Side-chain substitutions in a nanobody against bacterial peptide deformylase

The target, peptide deformylase: MPEEKILKIETGAENPILRKKCENIRKITPGIKKLIREMVKISLKKGIGLAANQIGKSLRLFVVTLPIGKEYYINTFINPEIIKTAREQIIDKEGCLSLPNFTAGIKRFNDLTLKYLDENERDKNLEASGLLARVIQHEMDHLNGILICDKQI

The starting nanobody (VHH): QVQLQESGGGLVQAGGSLRLSCAASGRTFSAANFGWYRQAPGKEREFVATIRFNPITDYADSVKGRFTISRDNAKNTVYLQMNSLKPEDTAVYYCAAVTAIGEDPLTDEGAYAYWGQGTQVTVSS

Backbone model:
Amino acid sequence: MPEEKILKIETGAENPILRKKCENIRKITPGIKKLIREMVKISLKKGIGLAANQIGKSLRLFVVTLPIGKEYYINTFINPEIIKTAREQIIDKEGCLSLPNFTAGIKRFNDLTLKYLDENERDKNLEASGLLARVIQHEMDHLNGILICDKQI
Amino acid sequence: QVQLQESGGGLVQAGGSLRLSCAASGRTFSAANFGWYRQAPGKEREFVATIRFNPITDYADSVKGRFTISRDNAKNTVYLQMNSLKPEDTAVYYCAAVTAIGEDPLTDEGAYAYWGQGTQVTVSS
Repeated sequence: MPEEKILKIETGAENPILRKKCENIRKITPGIKKLIREMVKISLKKGIGLAANQIGKSLRLFVVTLPIGKEYYINTFINPEIIKTAREQIIDKEGCLSLPNFTAGIKRFNDLTLKYLDENERDKNLEASGLLARVIQHEMDHLNGILICDKQI
Repeated sequence: QVQLQESGGGLVQAGGSLRLSCAASGRTFSAANFGWYRQAPGKEREFVATIRFNPITDYADSVKGRFTISRDNAKNTVYLQMNSLKPEDTAVYYCAAVTAIGEDPLTDEGAYAYWGQGTQVTVSS
């Protein structure tokens, strides 16, 4: 068995891993499923969302681990694509695990429709609003090499 | 948007206790990280305690063992229990918040996006 490694969060606005456009996942292998479990663990511990390139994997994959009351919304988004947004945009403050000590006002669409694959390769559509929509847009930006320092108001 | 309101401050003798409350408004309380900071007259604002959404805590060395931060997500409230108070604890205490979209370290006041107006704690000798 491979030795256990502690996955580190990639940091820095000039970090080339964070600036590269991530690649589509062609096949959901056991390695990808292991990566997803690791990403969910990291996100539950440190935040409410995590993109794969934030842990050094240039793949179009992110997870959301959003606490709602006493429960969690936990979902995995493979090859995600925003296919529709509503007109309303909301400014709120965001931080980023990859930009320590940085918080900025960020304008996001309040509503969106996201097309994606789940971890069983099933096609999914999600209508998201509010904080979930904000988190999804934040993670989508990561997959395109965009950081909140680029969108600071 | 998050609004924060501190309460529970007042005058207490050394060795006494106070419990501060920070009432938070907004839909995302359970997905937020919180901190307590304090500022004595003529001094810079300093870190006191932080509590994450998961709810890992951290404390300034000067208050470890005496102060306890906690949260009640059902009441949208963060608490600071302050025991064994000293005159050096006299300050305005501020509640601060940020959404848990990745903030590290929470001991730096620059990590927080929202701040309350503060509540005065005065510890007499």

The site combined target helix residues (K45, K46, L131, V135, H138), strand residues (P67, D92, K93) and loops around I48, G69, G95 and N101. At the start, the binder's CDR1 lay against target P67 and L131, its CDR2 met the target stretch from K45 to G47, and its CDR3 reached target I48, V135, H138, D92, K93 and N101. Residues are numbered sequentially along each chain, without an antibody numbering scheme.

All structures and binding effects described here were computed, and none was measured. Each step was compared with the parent, the best design up to that point.

1. G102F put an aromatic ring on a CDR3 glycine that had only grazed target K46, G95, C96 and L97. The substitution was predicted to impair binding and was dropped. The variant could not be placed reliably on the target. A glycine with so little contact can mark either an empty pocket or a tight passage, and this result suggested the latter.

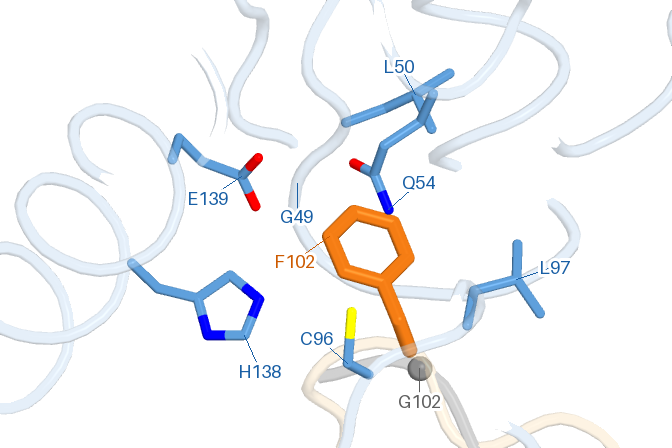
G102F near target C96, L97 and H138, with the old side chain in gray, the new one in orange and target residues in blue. In every panel, a dashed line is a polar contact in that particular model; the description keeps to bonds found in a majority of the models.

2. G102S gave the same glycine, beside target K46 and the G95 to L97 loop, a small polar side chain. It came out behind in the prediction, with no dependable binding geometry, and the parent stayed. Since even serine was unfavorable, the position may have needed either minimal bulk or a backbone conformation that only glycine adopts easily.

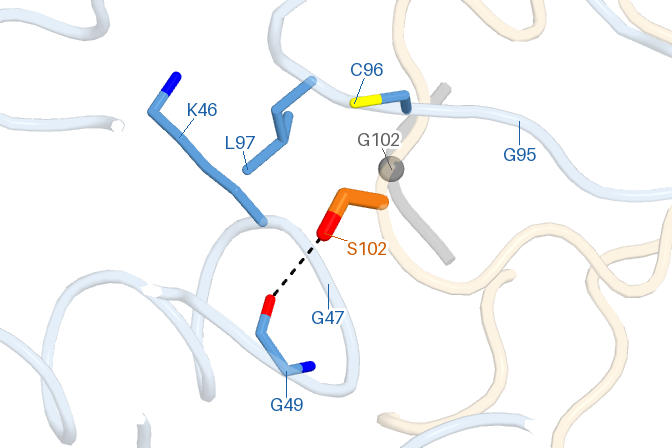
G102S with target K46, G95, C96 and L97.

3. D108S/A113Y changed two CDR3 residues. D108 had brushed target N101, while A113 had rested against target K93 and hydrogen-bonded to it through its own backbone. The pair was expected to reduce affinity and was not kept. No trustworthy model of the complex emerged. Tyrosine may have crowded the lysine, but its effect could not be separated from the loss of the aspartate.

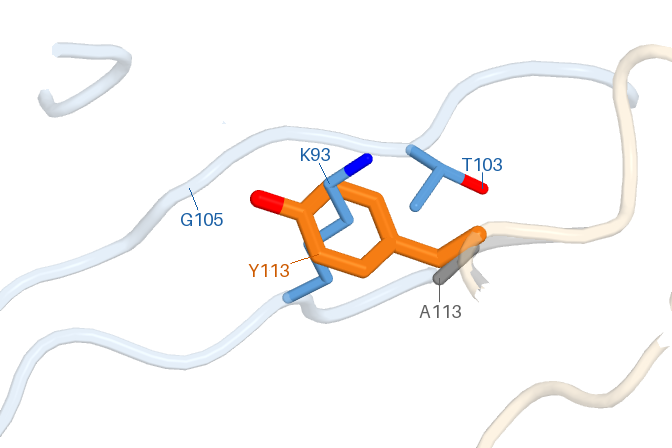
A113Y, laid onto the parent's pose, beside target K93, T103 and G105.

4. Y114H replaced a CDR3 tyrosine that had hydrogen-bonded to target D92 with a smaller ring. This was predicted to improve binding, and the variant became the parent. H114 made only faint contact with target D92, and binder S30 lost its hydrogen bond to the backbone of target P67. These contact changes did not explain the gain.

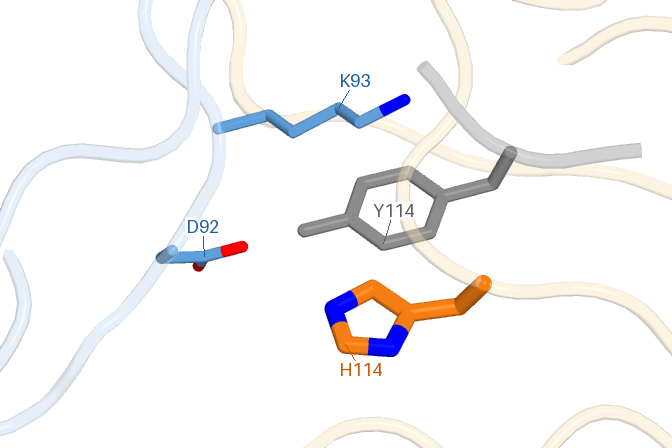
Y114H beside target D92 and K93.

5. A100V enlarged a CDR3 alanine that, in the new parent, lightly touched target G47 and I48. The prediction put the variant behind, so alanine stayed. Its position on the target was uncertain. Valine branches close to the backbone, and that shape may have been awkward where the binder and target loops ran together.

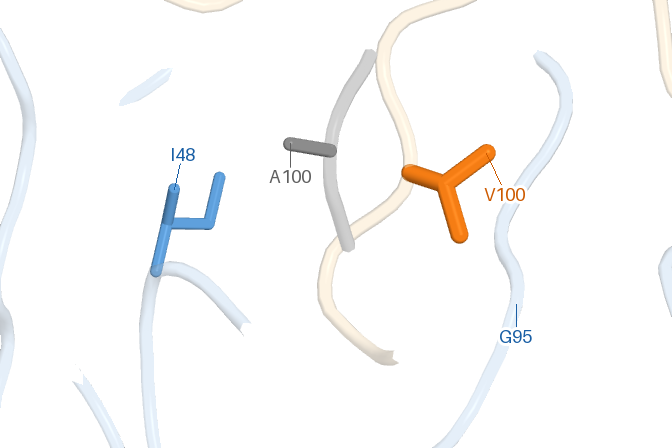
A100V with target I48 and G95.

6. F53T exchanged the CDR2 phenylalanine lying against target K46, G47 and P67 for a short, polar, branched residue. A large loss of affinity was expected, and the substitution was discarded. No reliable arrangement of the complex was found. The ring had probably covered the proline, the glycine backbone and the hydrocarbon part of the lysine, a surface too broad for threonine.

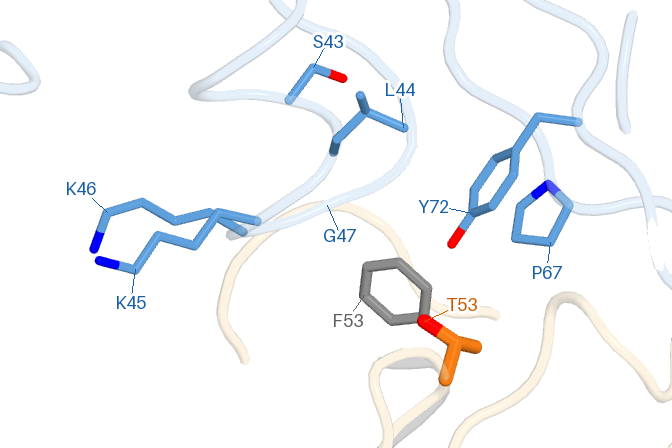
F53T, laid onto the parent's pose, near target K46, G47 and P67.

7. E103I made a hydrophobic residue of the CDR3 glutamate that had leaned on target L97. Predicted binding was essentially unchanged, and the parent was retained. I103 instead met target E94, G95 and T103. Binder I101 reached target L131, and binder G102 and D104 formed backbone hydrogen bonds with target C96 and N101, respectively. The loop seemed to have traded one workable arrangement for another.

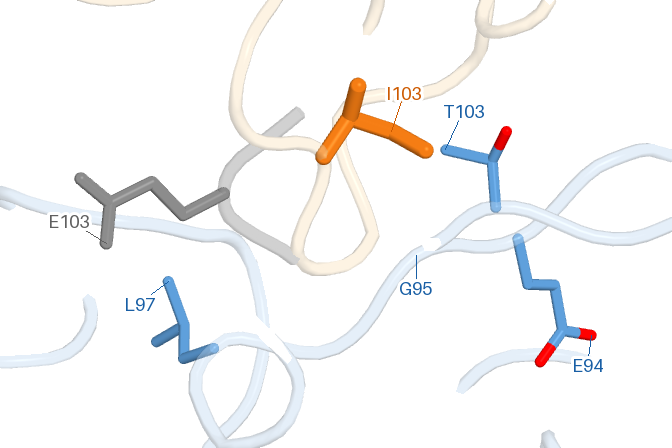
E103I among target E94, G95, L97 and T103.

8. I101R put a long, charged side chain in place of the CDR3 isoleucine nestled among target I48, E94, R134, V135 and H138, with a backbone hydrogen bond to target G95. It was predicted to impair binding severely and was rejected. The variant had no well-defined placement. Burying a positive charge in this partly hydrophobic pocket, near target R134, probably cost more than target E94 could repay.

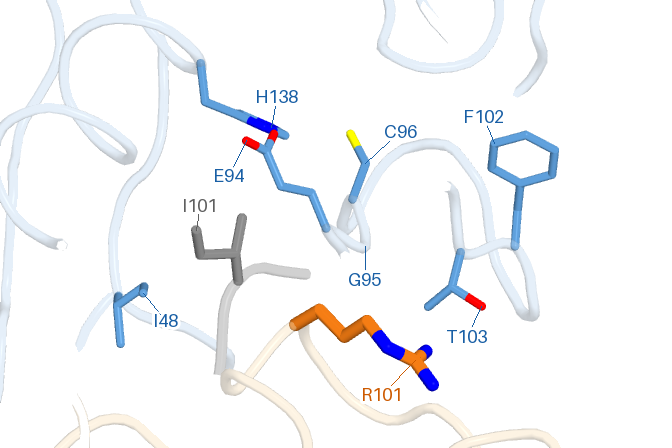
I101R with target I48, E94, G95 and H138.

9. T28V/A111L altered CDR1 and CDR3 together. T28 had sat against target L131, and A111 had skimmed target K93 and T103. The pair came out far behind in the prediction and was set aside. The modelled complex was too uncertain to give new contacts. Either the lost threonine hydroxyl or the added leucine bulk could have been responsible, or both.

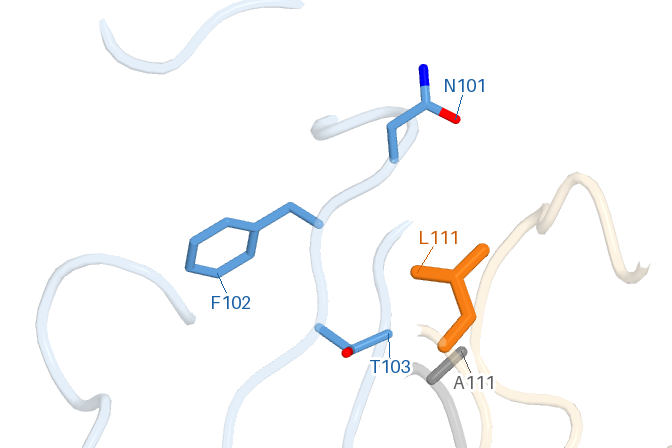
A111L near target N101, F102 and T103.

10. A100G/I101L removed a methyl group beside target G47 and I48 and reshaped the isoleucine held by target I48, E94, R134, V135 and H138. The combination was expected to reduce affinity and was not carried forward. G100 kept the light contacts, and L101 kept the backbone bond to target G95 but lost target V135 and H138. New contacts from binder F53, Y112 and H114 did not compensate. A poorer pocket fit was plausible, as was extra flexibility from glycine.

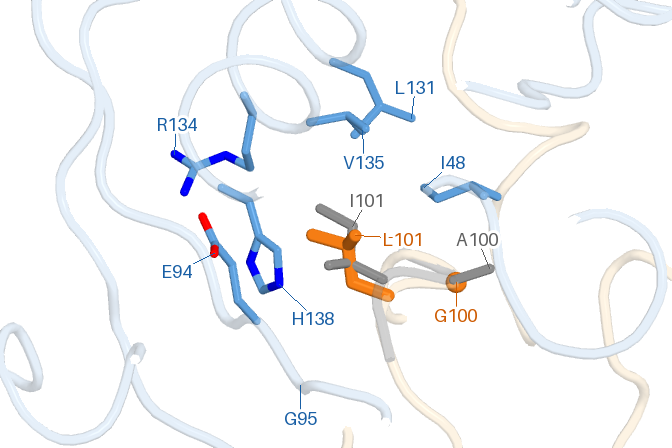
A100G/I101L with target I48, E94, R134, V135 and H138.

11. P105N swapped a rigid CDR3 proline, in contact with target N101, for a polar amide. The variant came out ahead in the prediction and became the parent. N105 still lay against target N101, and binder I101 gained contact with target L131. Releasing the proline's constraint may have let the loop settle better. The added contact alone was a weak explanation, since it had also appeared in step 7.

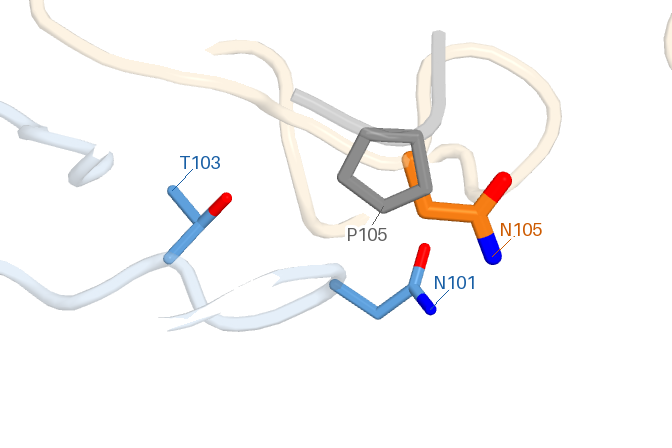
P105N beside target N101 and T103.

12. A32Y placed a large aromatic side chain at a CDR1 position that had lacked any consistent target contact. It was expected to enhance affinity and was kept. Y32 only brushed target D92 and L131. However, binder T99 gained a hydrogen bond to the backbone of target K93 and binder H114 gained one to target D92, while binder I101 lost target L131. The tyrosine may have acted indirectly, by supporting CDR3.

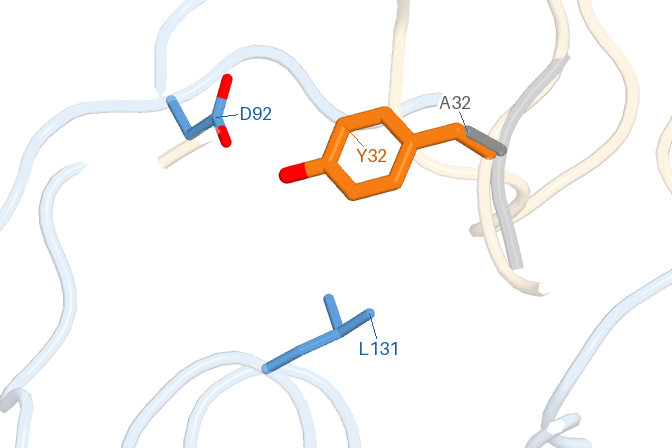
A32Y near target D92 and L131.

13. S30R/A113G lengthened a CDR1 residue and shortened one in CDR3. S30 had touched target P67 and hydrogen-bonded to the backbone of target G69, while A113 had rested on target K93. The pair was predicted to improve binding and entered the parent. R30 kept the serine's contacts and added hydrogen bonds to the backbone of target K70 and E71, whereas G113 merely grazed target D92 and K93. Binder R27 engaged target I68 and G69, and binder E103 left target L97 and formed a backbone bond with target N101. The hydrogen bonds from binder T99 and I101 to target K93 and G95 disappeared. Arginine's reach toward backbone carbonyls plausibly helped, but neither substitution was tested alone.

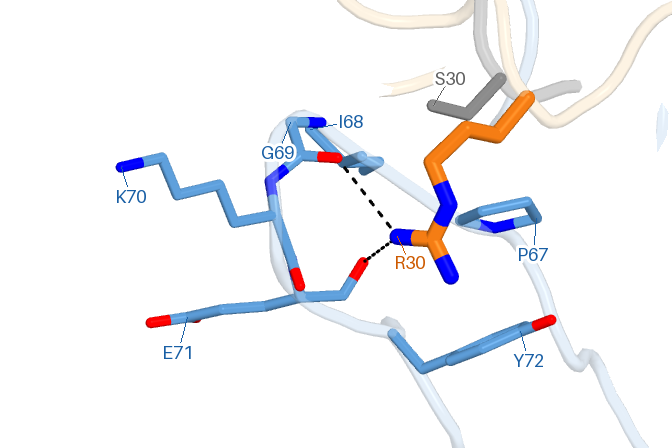
S30R along target P67, G69, K70 and E71.

14. F53N put a small amide in place of the CDR2 ring, which now lay over target K46 and G47. Affinity was expected to fall, so phenylalanine remained. N53 made only glancing contact with target G47 and I48. Together with the threonine result, this suggested that the patch preferred a broad nonpolar face to a short polar group.

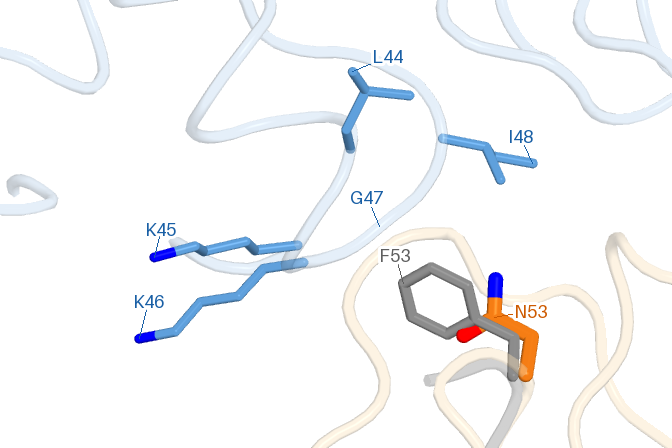
F53N with target K46, G47 and I48.

15. G102N/A111G added a side chain at one CDR3 position and removed one at another. G102 had skimmed target G95, C96 and L97, and A111 had pressed against target T103. The prediction placed the pair far behind the parent, which stayed. N102 contacted target L97, G111 had only slight contact with target K93 and T103, and binder E103 lost its backbone bond to target N101. Loop distortion and the missing methyl group could each have contributed.

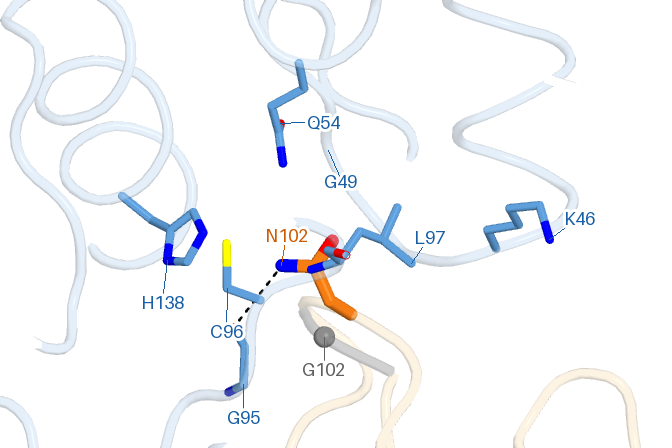
G102N near target G95, C96, L97 and H138.

16. V98A/T99I changed neighboring CDR3 residues. V98 had lightly touched target K93, and T99 had lain against target L131. The variant came out about level in the prediction and was not adopted. A98 had no persistent contact, while I99 met both target D92 and L131. Binder I101 gained target G95 but lost R134, and binder N54 lost its hydrogen bond to the backbone of target K45. Gains and losses may have cancelled.

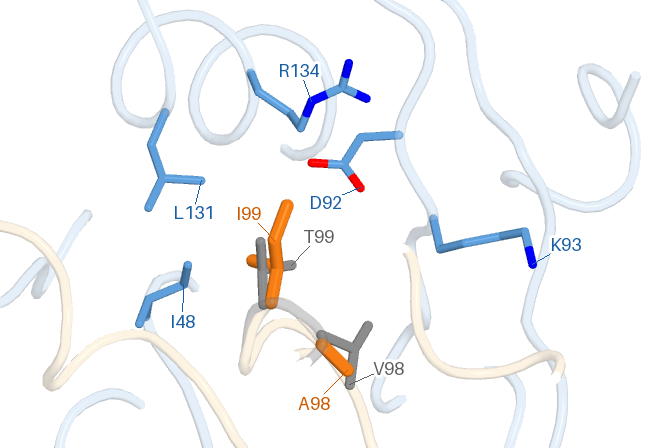
V98A/T99I with target D92, K93, L131 and R134.

17. G102H introduced an imidazole ring at the glycine that just reached target G95, C96 and L97. It was predicted to impair binding greatly, and glycine was retained. H102 lay against those residues and hydrogen-bonded to target H138. Meanwhile, binder E103 lost its backbone bond to target N101, and binder D104 shifted from target T103 to P100 and N101. Making room for a side chain probably displaced the loop, consistent with the other substitutions at this position.

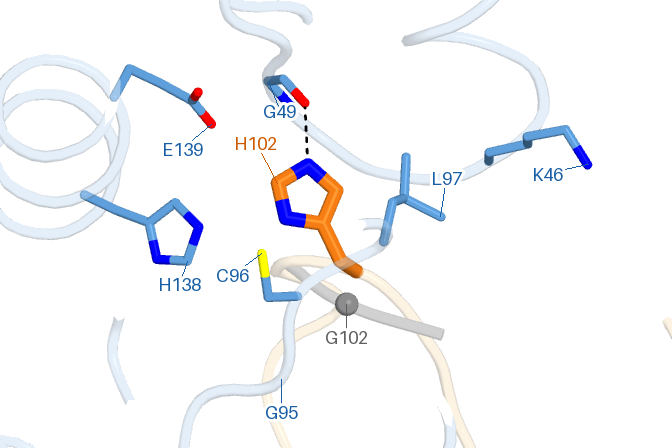
G102H among target G95, C96, L97 and H138.

18. D104E added a methylene group to the CDR3 aspartate that had hydrogen-bonded to target T103. Expected affinity stayed about the same, and the parent was kept. E104 contacted target G95 and T103 and hydrogen-bonded to the G95 backbone. Binder E103 gained a salt bridge with target K46 and contact with target L97. The cost of ordering and desolvating these flexible side chains may have offset the new interactions.

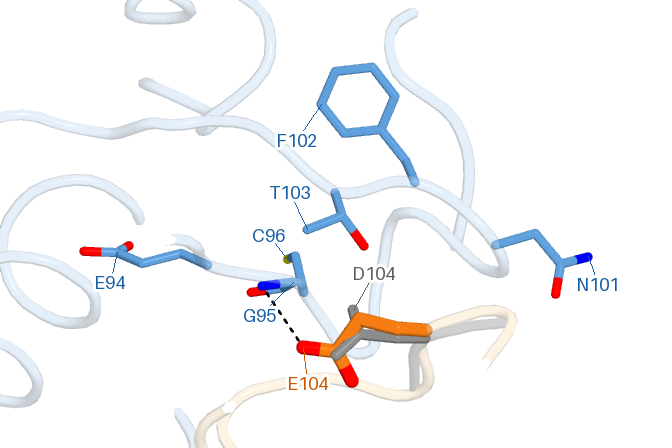
D104E beside target E94, G95 and T103.

The best design overall was the parent from step 13, carrying S30R/A32Y/P105N/A113G/Y114H. It came out far ahead of the start in the prediction, and its interface was modelled with confidence.

Its sequence: QVQLQESGGGLVQAGGSLRLSCAASGRTFRAYNFGWYRQAPGKEREFVATIRFNPITDYADSVKGRFTISRDNAKNTVYLQMNSLKPEDTAVYYCAAVTAIGEDNLTDEGAYGHWGQGTQVTVSS

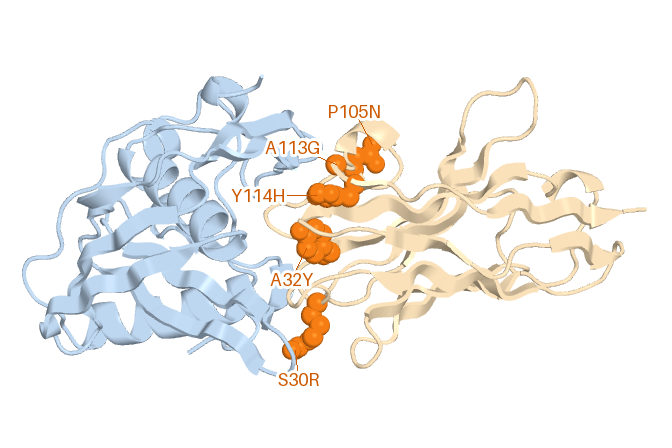
The whole final complex, with the target in pale blue, the binder in pale orange and the side chains that differ from the start as orange spheres.

Against this target, the predictions favored hydrophobic anchors at binder positions 53 and 101: phenylalanine over target K46 and G47, and isoleucine in the pocket of target I48, E94, R134, V135 and H138. Beside that pocket they favored glycine at binder position 102, where every variant with a side chain fell behind, even when it added contacts.

Around these anchors, the predictions favored binder Y32 near target D92 and L131, N105 against target N101, and H114 at target D92. They also favored binder R30, hydrogen-bonding to the target backbone from G69 to E71, though only tested together with G113. Binder positions 103 and 104 tolerated the substitutions tried without benefiting.

The changes to avoid, by these predictions, were a short polar residue at binder position 53, valine at 100, arginine at 101 and replacement of G102. Keeping binder T28 and A111 and leaving position 113 small also looked prudent, although that evidence came only from paired substitutions.